# A helical minibinder against glycine cleavage system H protein

The binder covers a patch of β-strands and adjoining loops where exposed hydrophobic side chains lie among acidic ones. This surface belongs to the glycine cleavage system H protein from Hexacorallia, and the binder, 82 residues long, meets it with two helices. All structures and outcomes here are computed predictions, and none comes from an assay.

Target sequence: MACIVLRRAAGILPVTLRSAAGNIHKLQAQASRSYSLTRHLLGERKFTKEHEWVSVDNGIATVGVSNYAQEKLGDIVFVQMPEVGDHFDKDTEFGALESVKAASDLFLPLTGKISEINTSLEETPSLVNESPYDNGWIVKMEVENPSELDDLMDEKAYDDFLENIEN

Starting binder: SLMTEEEIRKWIQAIIVTAEKIKAGKAMLPEIIKEFKEAVENNSEEAELLKEEVIQQIGAIKRATNRLAKMIRIFSEKLKQN

Modelled complex:
């Protein structure tokens, strides 16, 4: 077991087969107190254990990597992107990030077909570092199975997950 | 577009990092395969997990090798235009 975890962790980003699934219930209690315009839940980010985020709006998902991920990778030099029209099953490799420190595979959070790639990353890969949640998005995709979102972490659960792996 | 000296250095470093990861992954593969074979011989419950690790490691090496080739090609093309 330990050797398997170590080999995967040497890949690029910390990845472990042990899930930090506890404490999700503690993070849900605070959501009811906000009524701002930002509380329109369309486009709320969900996260994978591989540090990808996804935000769905009208059946189209935008996918990128978290601020934690870009910090751990350092300066991104190259982004391997798929082609528009490519289809991937959930949790399969669709691209990669290459940095001065590390290289990491990217896994698609949802099953579906790529509808758009961020061509700005061809000339300016540092957008992944500078703006991971906005201009640094990597692909957009048509969501084939929306129920797959139920398997992903919301922001509160992801923050809890990060606290557990930092130990 | 034209690369600065810093961008050239970052490209070279990223290529080196990727090449070292491929080398490390290839070096680990015999150890993973040996562990898998031992788990099968001993009827260990770990055999299925180790099988998946072998498959994943081979896939990761293949993808990284293809990326490295693409990175070198793109970097070389950018240098020719610089």
């Amino acid at each position: 077991m330990a050797c398997i975890v170590l080999r995967r962790a040497a890949g690029i980003l910390p990845v472990t087969l042990r899930s930090a699934a506890g404490n999700i219930h503690k993070l849900q209690a605070q959501a009811s107190r906000s009524y701002s315009l930002t509380r329109h839940l369309l486009g709320e980010r969900k996260f994978t254990k591989e540090h990808e985020w996804v935000s769905v709006d009208n059946g189209i998902a935008t996918v990128g990597v978290s601020n934690y991920a870009q910090e751990k990778l350092g300066d991104i030099v190259f982004v391997q992107m798929p082609e528009v029209g490519d289809h991937f099953d959930k949790d399969t490799e669709f691209g990669a990030l290459e940095s001065v420190k590390a290289a990491s595979d990217l896994f698609l959070p949802l099953t579906g077909k790529i509808s758009e790639i961020n061509t700005s990353l061809e000339e300016t890969p540092s957008l992944v570092n500078e703006s991971p949640y906005d201009n640094g998005w990597i692909v957009k995709m048509e969501v084939e199975n929306p129920s797959e979102l139920d398997d992903l972490m919301d922001e509160k659960a992801y923050d809890d997950f990060l606290e557990n792996i930092e130990n | 577009s034209l690369m600065t000296e810093e961008e050239i250095r970052k490209w070279i470093q990223a290529i080196i990092v990727t090449a070292e990861k491929i080398k490390a992954g290839k070096a680990m593969l015999p150890e993973i395969i040996k562990e898998f074979k031992e788990a099968v011989e001993n009827n260990s419950e770990e055999a299925e997990l180790l099988k998946e690790e072998v498959i994943q490691q081979i896939g990761a090496i293949k993808r990284a090798t293809n990326r490295l080739a693409k990175m070198i090609r793109i970097f070389s093309e950018k240098l020719k235009q610089n």

Initially, the binder's first helix lies against the target's Asp75, Val77, Phe78 and Glu98, and the stretch from Val100 to Ala102. The second helix also covers Phe78 and extends arginines toward the target's Glu93, Glu98 and Asp105. Further contacts reach the target's N-terminal segment.

All substitutions are in the binder. Each variant is made from, and compared with, the reference, meaning the best design so far.

## 1. Pro30Val

Pro30Val is predicted to be tolerated, and the starting design remains the reference. Neither side chain makes a steady target contact from this first-helix position. Elsewhere, the binder's Arg67 gains a salt bridge to the target's Glu93 and loses its packing against Glu98, with no apparent net benefit.

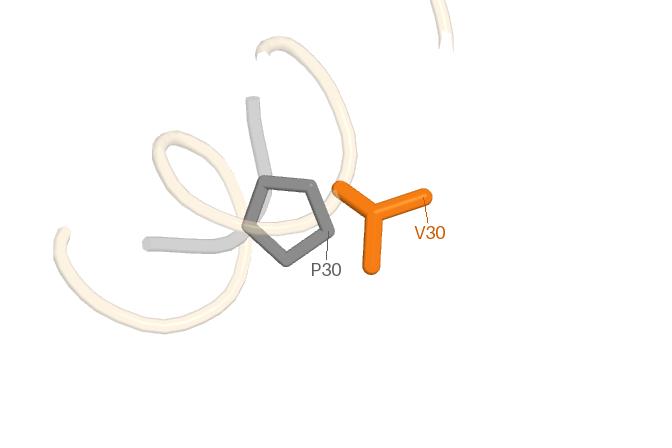
Pro30Val, with no target residue near enough to draw; close-ups show the old side chain in gray, the new one in orange and target residues in blue. Each close-up shows one of several predicted models, with close polar atoms joined by dashes; only those that persist from model to model count as bonds in the text.

## 2. Lys10Arg/Glu53Gln

Lys10Arg/Glu53Gln is predicted to impair binding severely. In the reference, Lys10 on the first helix touches the target's Val100 and forms a salt bridge with Asp75, while Glu53 on the second pairs with the target's Arg7. Arginine keeps the charge but has a bulkier tip, and glutamine cannot form a salt bridge. The variant has no reliable placement on the target, and either change could be responsible.

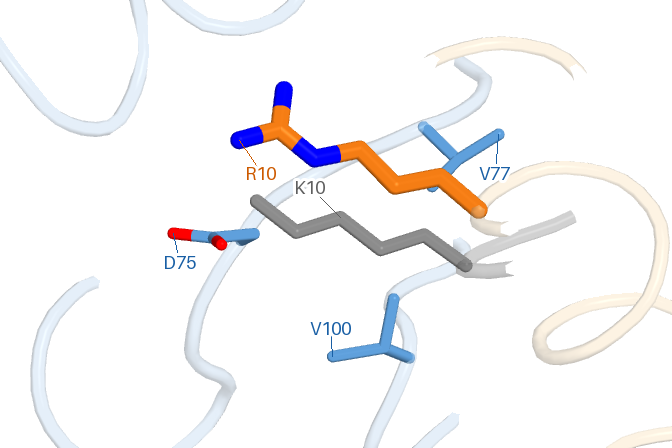
Lys10Arg with the target's Asp75, Val77 and Val100.

## 3. Gln13Phe/Glu53Tyr/Gln56Tyr/Arg67Val

Gln13Phe/Glu53Tyr/Gln56Tyr/Arg67Val underperforms by a wide margin in silico. Aromatic rings replace Gln13, which touches the target's Val100, Glu53, which pairs with Arg7, and Gln56, which has no steady partner. Valine meanwhile gives up Arg67's salt bridges to the target's Glu98 and Asp105. With the binding mode left uncertain, the effects of added bulk and lost charge cannot be separated.

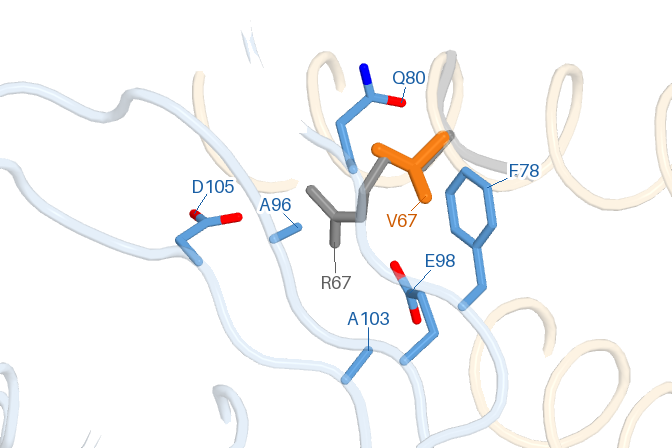
Arg67Val laid onto the reference pose, near the target's Phe78, Gln80, Glu98 and Asp105.

## 4. Arg63Tyr

On its own, Arg63Tyr is predicted to be highly damaging. From the second helix, Arg63 forms salt bridges with the target's Glu93 and Asp105, whereas the tyrosine variant finds no convincing position. A rigid, neutral ring is probably a poor substitute for a long, positively charged side chain beside these carboxylates.

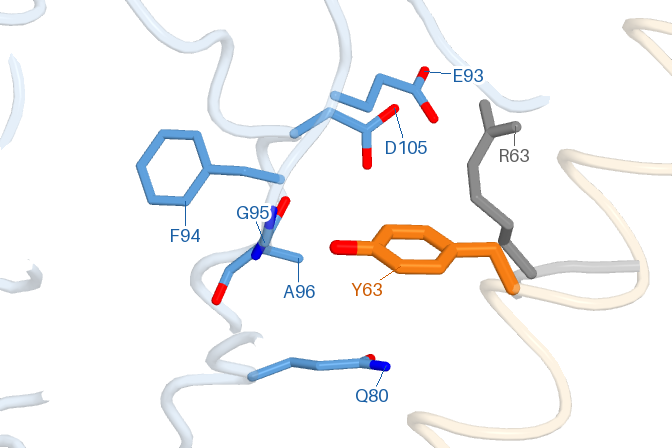
Arg63Tyr with the target's Gln80, Glu93, Phe94 and Asp105.

## 5. Thr18Met/Lys21Phe/Arg67Glu/Lys70Arg

Thr18Met/Lys21Phe/Arg67Glu/Lys70Arg is predicted to diminish binding sharply. It removes Thr18's hydrogen bond to the target's Glu98 and alters Lys21 and Lys70, which touch the target's Ile12 and Phe78 respectively. It also puts a negative charge where Arg67 pairs with Glu98 and Asp105. Repulsion is a plausible cause, but no dependable complex emerges and that substitution is not isolated.

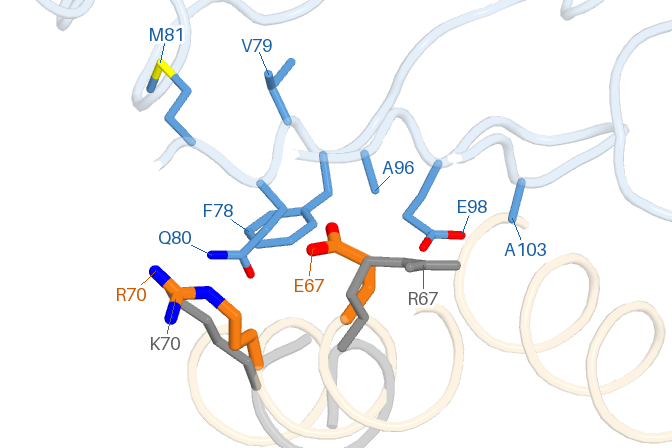
Arg67Glu and Lys70Arg laid onto the reference pose, near the target's Phe78, Gln80 and Glu98.

## 6. Arg67Thr

Arg67Thr is predicted to boost binding greatly and becomes the reference. Arginine at this second-helix position lies across the target's Gln80, Ala96 and Glu98 and forms salt bridges with Glu98 and Asp105. Threonine gives up those charge pairs and sits against Phe78 and Glu98.

A compact side chain may let the helix settle more closely onto the strands, and salt bridges near solvent often repay little of the cost of ordering and desolvating an arginine. The similarly sized valine in variant 3 came with other substitutions, so it does not show whether threonine's hydroxyl matters.

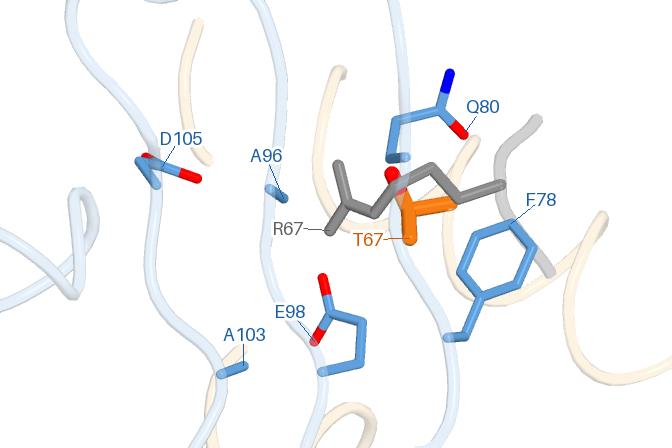
Arg67Thr with the target's Phe78, Gln80, Ala96, Glu98 and Asp105.

## 7. Gln57Leu

With Gln57Leu, binding is predicted to be strongly impaired. Gln57, on the second helix, has no steady target partner, yet replacing this polar side chain with a hydrophobic one leaves the complex poorly defined. The contacts do not explain the result.

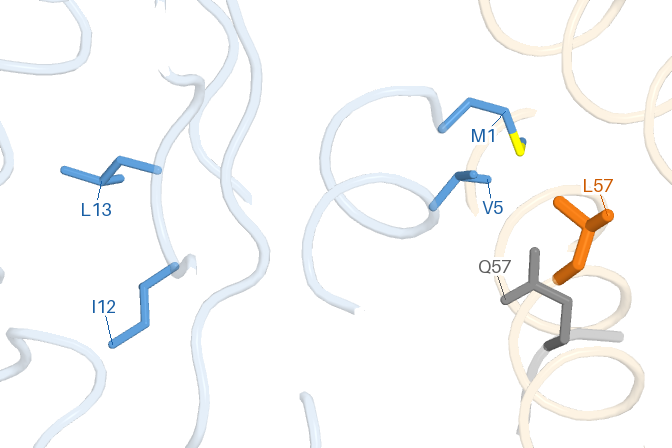
Gln57Leu with the target's Met1, Val5, Ile12 and Leu13.

## 8. Trp11Gln/Arg63Asn

Trp11Gln/Arg63Asn heavily underperforms the reference in silico. Trp11 on the first helix covers the target's Val77 and Phe78, and Arg63 forms a salt bridge with Glu93. The smaller, neutral amides offer neither the broad hydrophobic face nor the charge, and either loss could explain why the binder no longer docks convincingly.

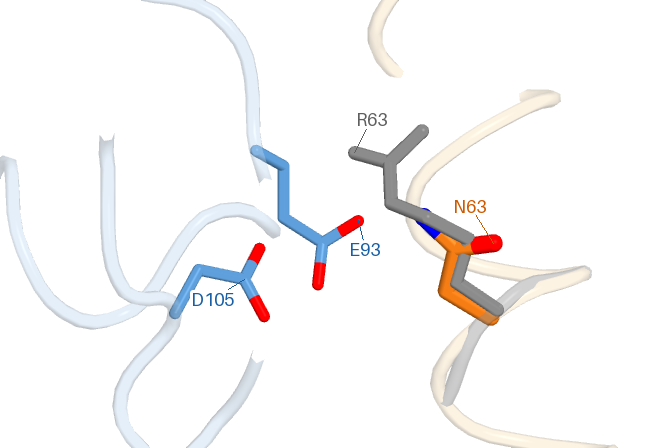
Arg63Asn laid onto the reference pose, with the target's Glu93 and Asp105.

## 9. Thr18Tyr/Ala64Trp

The pair Thr18Tyr/Ala64Trp is predicted to be very damaging. Thr18 hydrogen-bonds to the target's Glu98, while Ala64 on the second helix has no steady contact. Large rings in place of small side chains may crowd the interface or the space between the helices, though the modelled complex is too uncertain to confirm this.

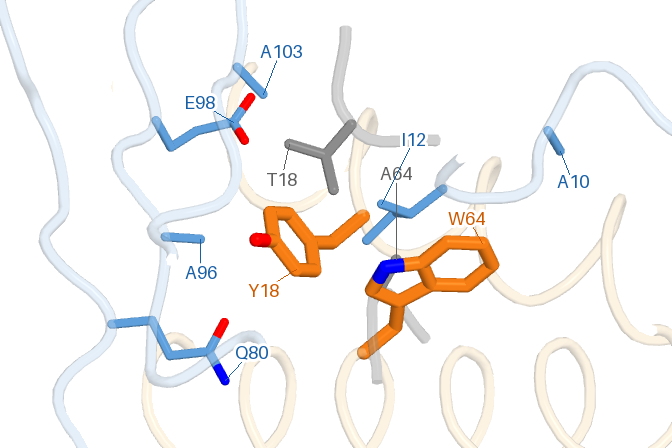
Thr18Tyr and Ala64Trp near the target's Ile12, Gln80, Glu98 and Ala103.

## 10. Val17Tyr/Arg63Tyr

Val17Tyr/Arg63Tyr is predicted to diminish binding drastically. In the reference, Val17 rests against the target's Lys101 and Ala102 and Arg63 pairs with Glu93, but the variant has no well-defined arrangement. Arg63Tyr alone gives a similar outcome in the starting design, so this says little about tyrosine at position 17.

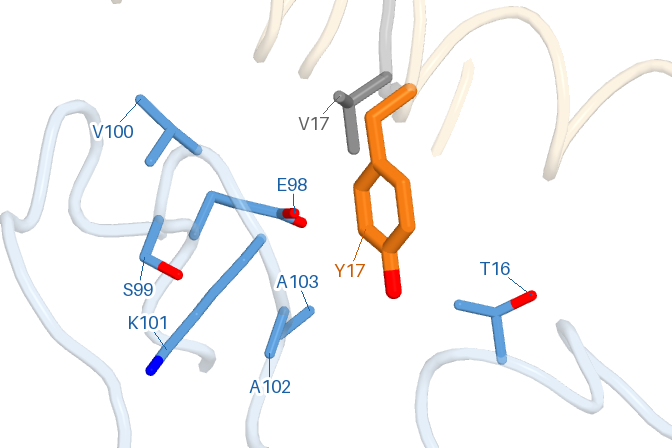
Val17Tyr beside the target's residues Glu98 to Ala103.

## 11. Val17Ile/Thr18Leu

Val17Ile/Thr18Leu is predicted to improve binding and is carried forward as the reference. The pose shifts, and Ile17 keeps valine's contacts with the target's Lys101 and Ala102 while also reaching Val100. Leu18 trades threonine's hydrogen bond to Glu98 for packing against Glu98 and Ala103.

Modestly larger aliphatic side chains appear to fill the space between the first helix and this loop and strand more completely. Even a glutamate offers methylene groups for such contact. How the gain divides between the two substitutions is unknown.

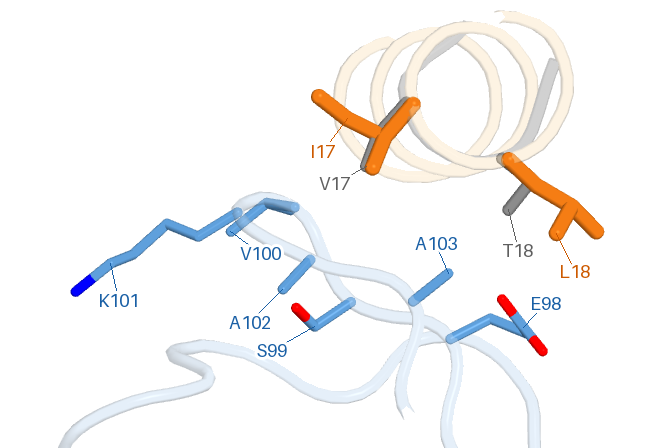
Val17Ile and Thr18Leu beside the target's residues Glu98 to Ala103.

## 12. Lys10Arg/Lys21Arg/Arg63Lys/Lys70Gly

Lys10Arg/Lys21Arg/Arg63Lys/Lys70Gly underperforms badly in silico. In the current reference, Lys10 pairs with the target's Asp75 and Arg63 with Glu93. Lys21 pairs with Asp105 and hydrogen-bonds to the backbone of Ala103, while Lys70 lies against Phe78 and hydrogen-bonds to Gln80.

Exchanging lysine and arginine preserves charge but alters reach and bonding geometry, and glycine removes a side chain and tends to destabilize a helix. Any of these could account for the loss of a reliable pose.

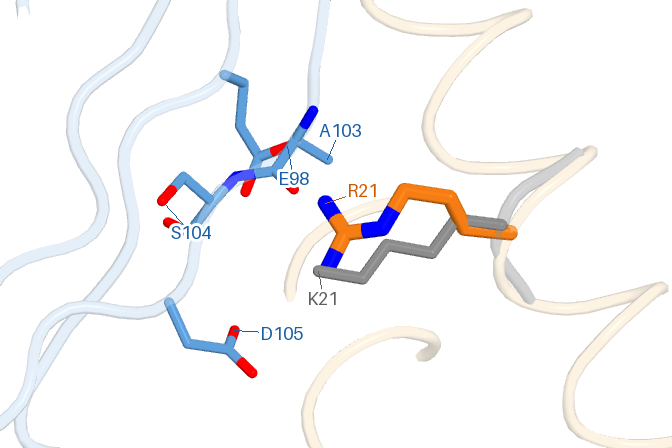
Lys21Arg laid onto the reference pose, with the target's Glu98, Ala103, Ser104 and Asp105.

## 13. Arg63His/Thr67Gln

A large drop in binding is predicted for Arg63His/Thr67Gln, and its placement is uncertain. Histidine is short and mostly neutral, so it is unlikely to reproduce Arg63's salt bridge with the target's Glu93. Glutamine restores length where Thr67 fits against Phe78 and Glu98. Both explanations agree with earlier variants, but this pair cannot distinguish them.

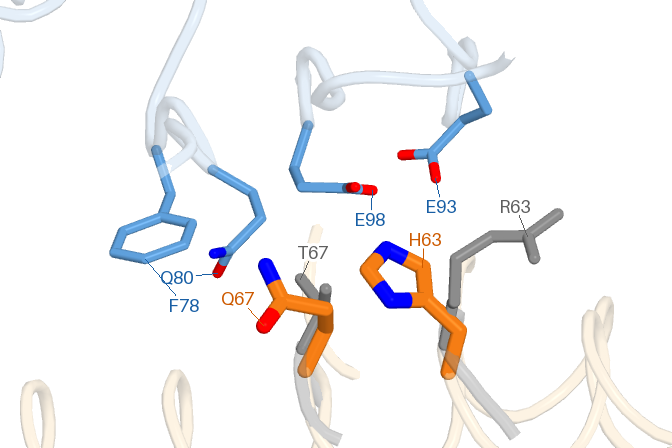
Thr67Gln and Arg63His laid onto the reference pose, with the target's Phe78, Gln80, Glu93 and Glu98.

## 14. Lys10Gly/Ala14Asp/Arg63Tyr/Ile74Asp

Lys10Gly/Ala14Asp/Arg63Tyr/Ile74Asp is predicted to be severely damaging. It removes the side chains that pair with the target's Asp75 and Glu93, and introduces carboxylates where Ala14 meets Val77 and Ile74 meets Phe78. Charges are costly to bury against hydrophobic groups, especially on an already acidic surface. No credible complex is modelled, and the share of each substitution is unknown.

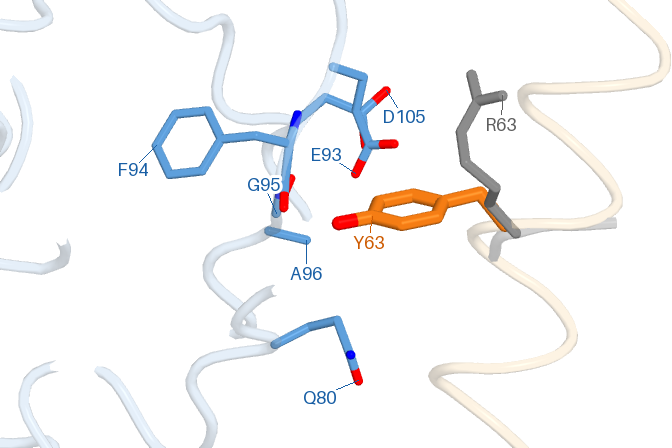
Arg63Tyr laid onto the reference pose, near the target's Gln80, Glu93 and Asp105.

## 15. Ala14Asn/Lys78Glu

Ala14Asn/Lys78Glu is predicted to impair binding substantially. Asn14 keeps alanine's contact with the target's Val77 and adds a hydrogen bond to its backbone. Near the end of the second helix, Glu78 loses lysine's faint contact with the target's Glu123.

The pose shifts, bringing the binder's Ile17 onto Val77 and Lys21 onto the target's Ile12. However, Lys10 loses its hold on Asp75 and Val100, and the binder's Glu7 approaches the like-charged Glu123. These costs seem to outweigh the new contacts, although either substitution could drive the movement.

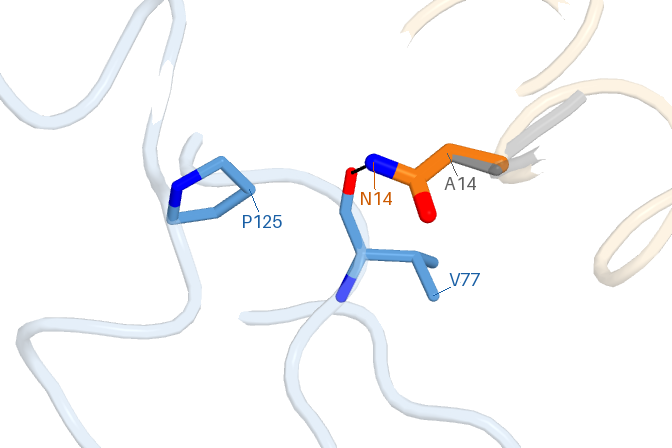
Ala14Asn with the target's Val77 and Pro125, the old binder laid onto the new pose.

## 16. Pro30Val

In the current background, Pro30Val is again predicted to be tolerated, and the reference keeps its proline. The pose shifts, but neither side chain engages the target steadily. Valine is ordinarily easier than proline to accommodate within a helix, yet it brings no evident advantage here.

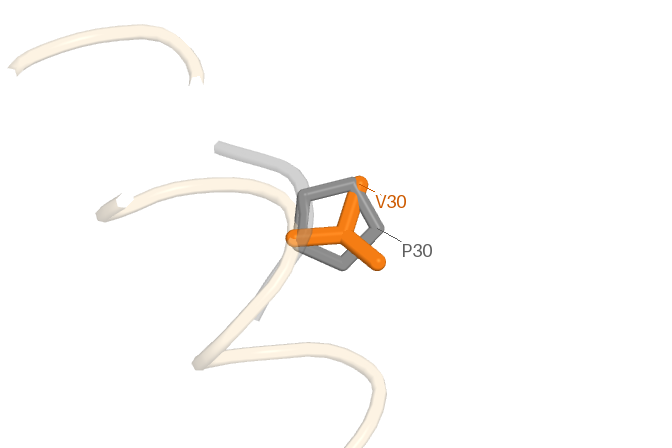
Pro30Val, the old binder laid onto the new pose, with no target residue near enough to draw.

## 17. Leu2Pro/Gln13Ile/Ala24Lys/Glu53Lys

Leu2Pro/Gln13Ile/Ala24Lys/Glu53Lys outperforms the reference in silico and replaces it. The pose shifts, and only position 13 has a steady target contact: isoleucine, like glutamine, touches Val100, and should be a better hydrophobic match.

Position 2 lies in the binder's N-terminal loop, 24 in the first helix and 53 in the second, where the original salt bridge to the target's Arg7 is already absent from the reference. The new lysines might help through longer-range attraction to the acidic surface, but no single substitution can be credited.

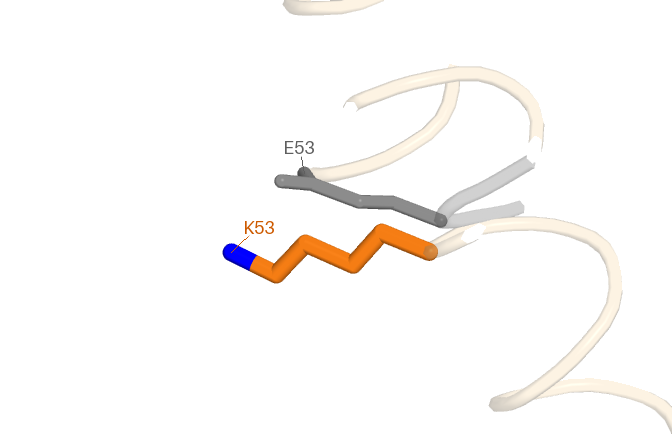
Glu53Lys, with no target residue near enough to draw.

## 18. Ile17Leu

Ile17Leu is predicted to diminish binding, so isoleucine stays. Leucine still touches the target's Val100 and Lys101 but loses Ala102. Because the two side chains are isomers, shape is the likely cause: branching close to the backbone, which valine shares, seems to be what maintains the Ala102 contact.

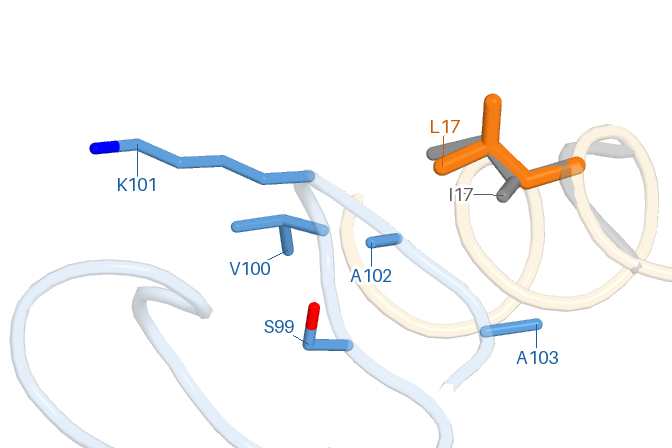
Ile17Leu beside the target's residues Ser99 to Ala103.

## The final design

Variant 17 is the best overall, carrying Leu2Pro/Gln13Ile/Val17Ile/Thr18Leu/Ala24Lys/Glu53Lys/Arg67Thr. It far outperforms the starting design in silico, and its interface is modelled with confidence. The initial contacts with the target's N-terminal segment are no longer part of that interface.

Final binder: SPMTEEEIRKWIIAIIILAEKIKKGKAMLPEIIKEFKEAVENNSEEAELLKEKVIQQIGAIKRATNTLAKMIRIFSEKLKQN

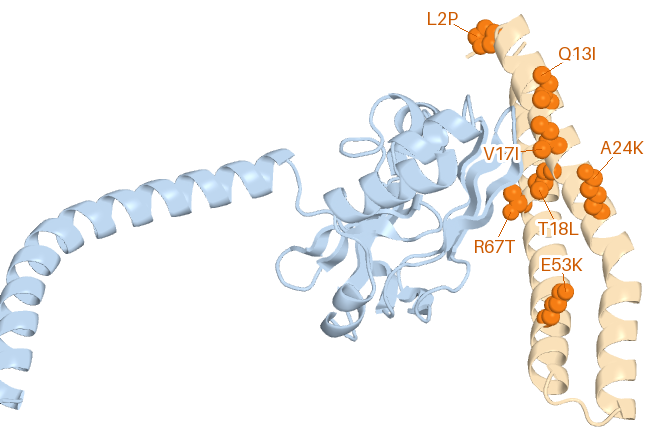
The final complex, with the target in pale blue, the binder in pale orange and side chains that differ from the start as orange spheres.

## What this target wants from a binder

The predictions favor close, largely hydrophobic cover of the strands and loop. On the binder's first helix, Trp11 and Ala14 cover the target's Val77, Ile13 and Ile17 meet the Val100 loop, and Leu18 lies against Glu98 and Ala103. On the second, Thr67, Met71, Ile74 and the stem of Lys70 gather around Phe78. Single substitutions support compact threonine over arginine at 67 and isoleucine over leucine at 17.

Around this core, the predictions favor long, positively charged side chains: Lys10 for the target's Asp75, Lys21 for Asp105 and the Ala103 backbone, and Arg63 for Glu93, with Lys70 hydrogen-bonding to Gln80. Every variant that replaces Arg63 fares much worse, although only tyrosine is tested alone. A salt bridge is not valuable everywhere, as position 67 shows.

The predictions argue against new aromatic bulk, added acidic residues facing the target, and polar replacements at 11, 14 and 74, though most of this evidence comes from combined substitutions. They also favor keeping Gln57 over leucine, for reasons the contacts leave open.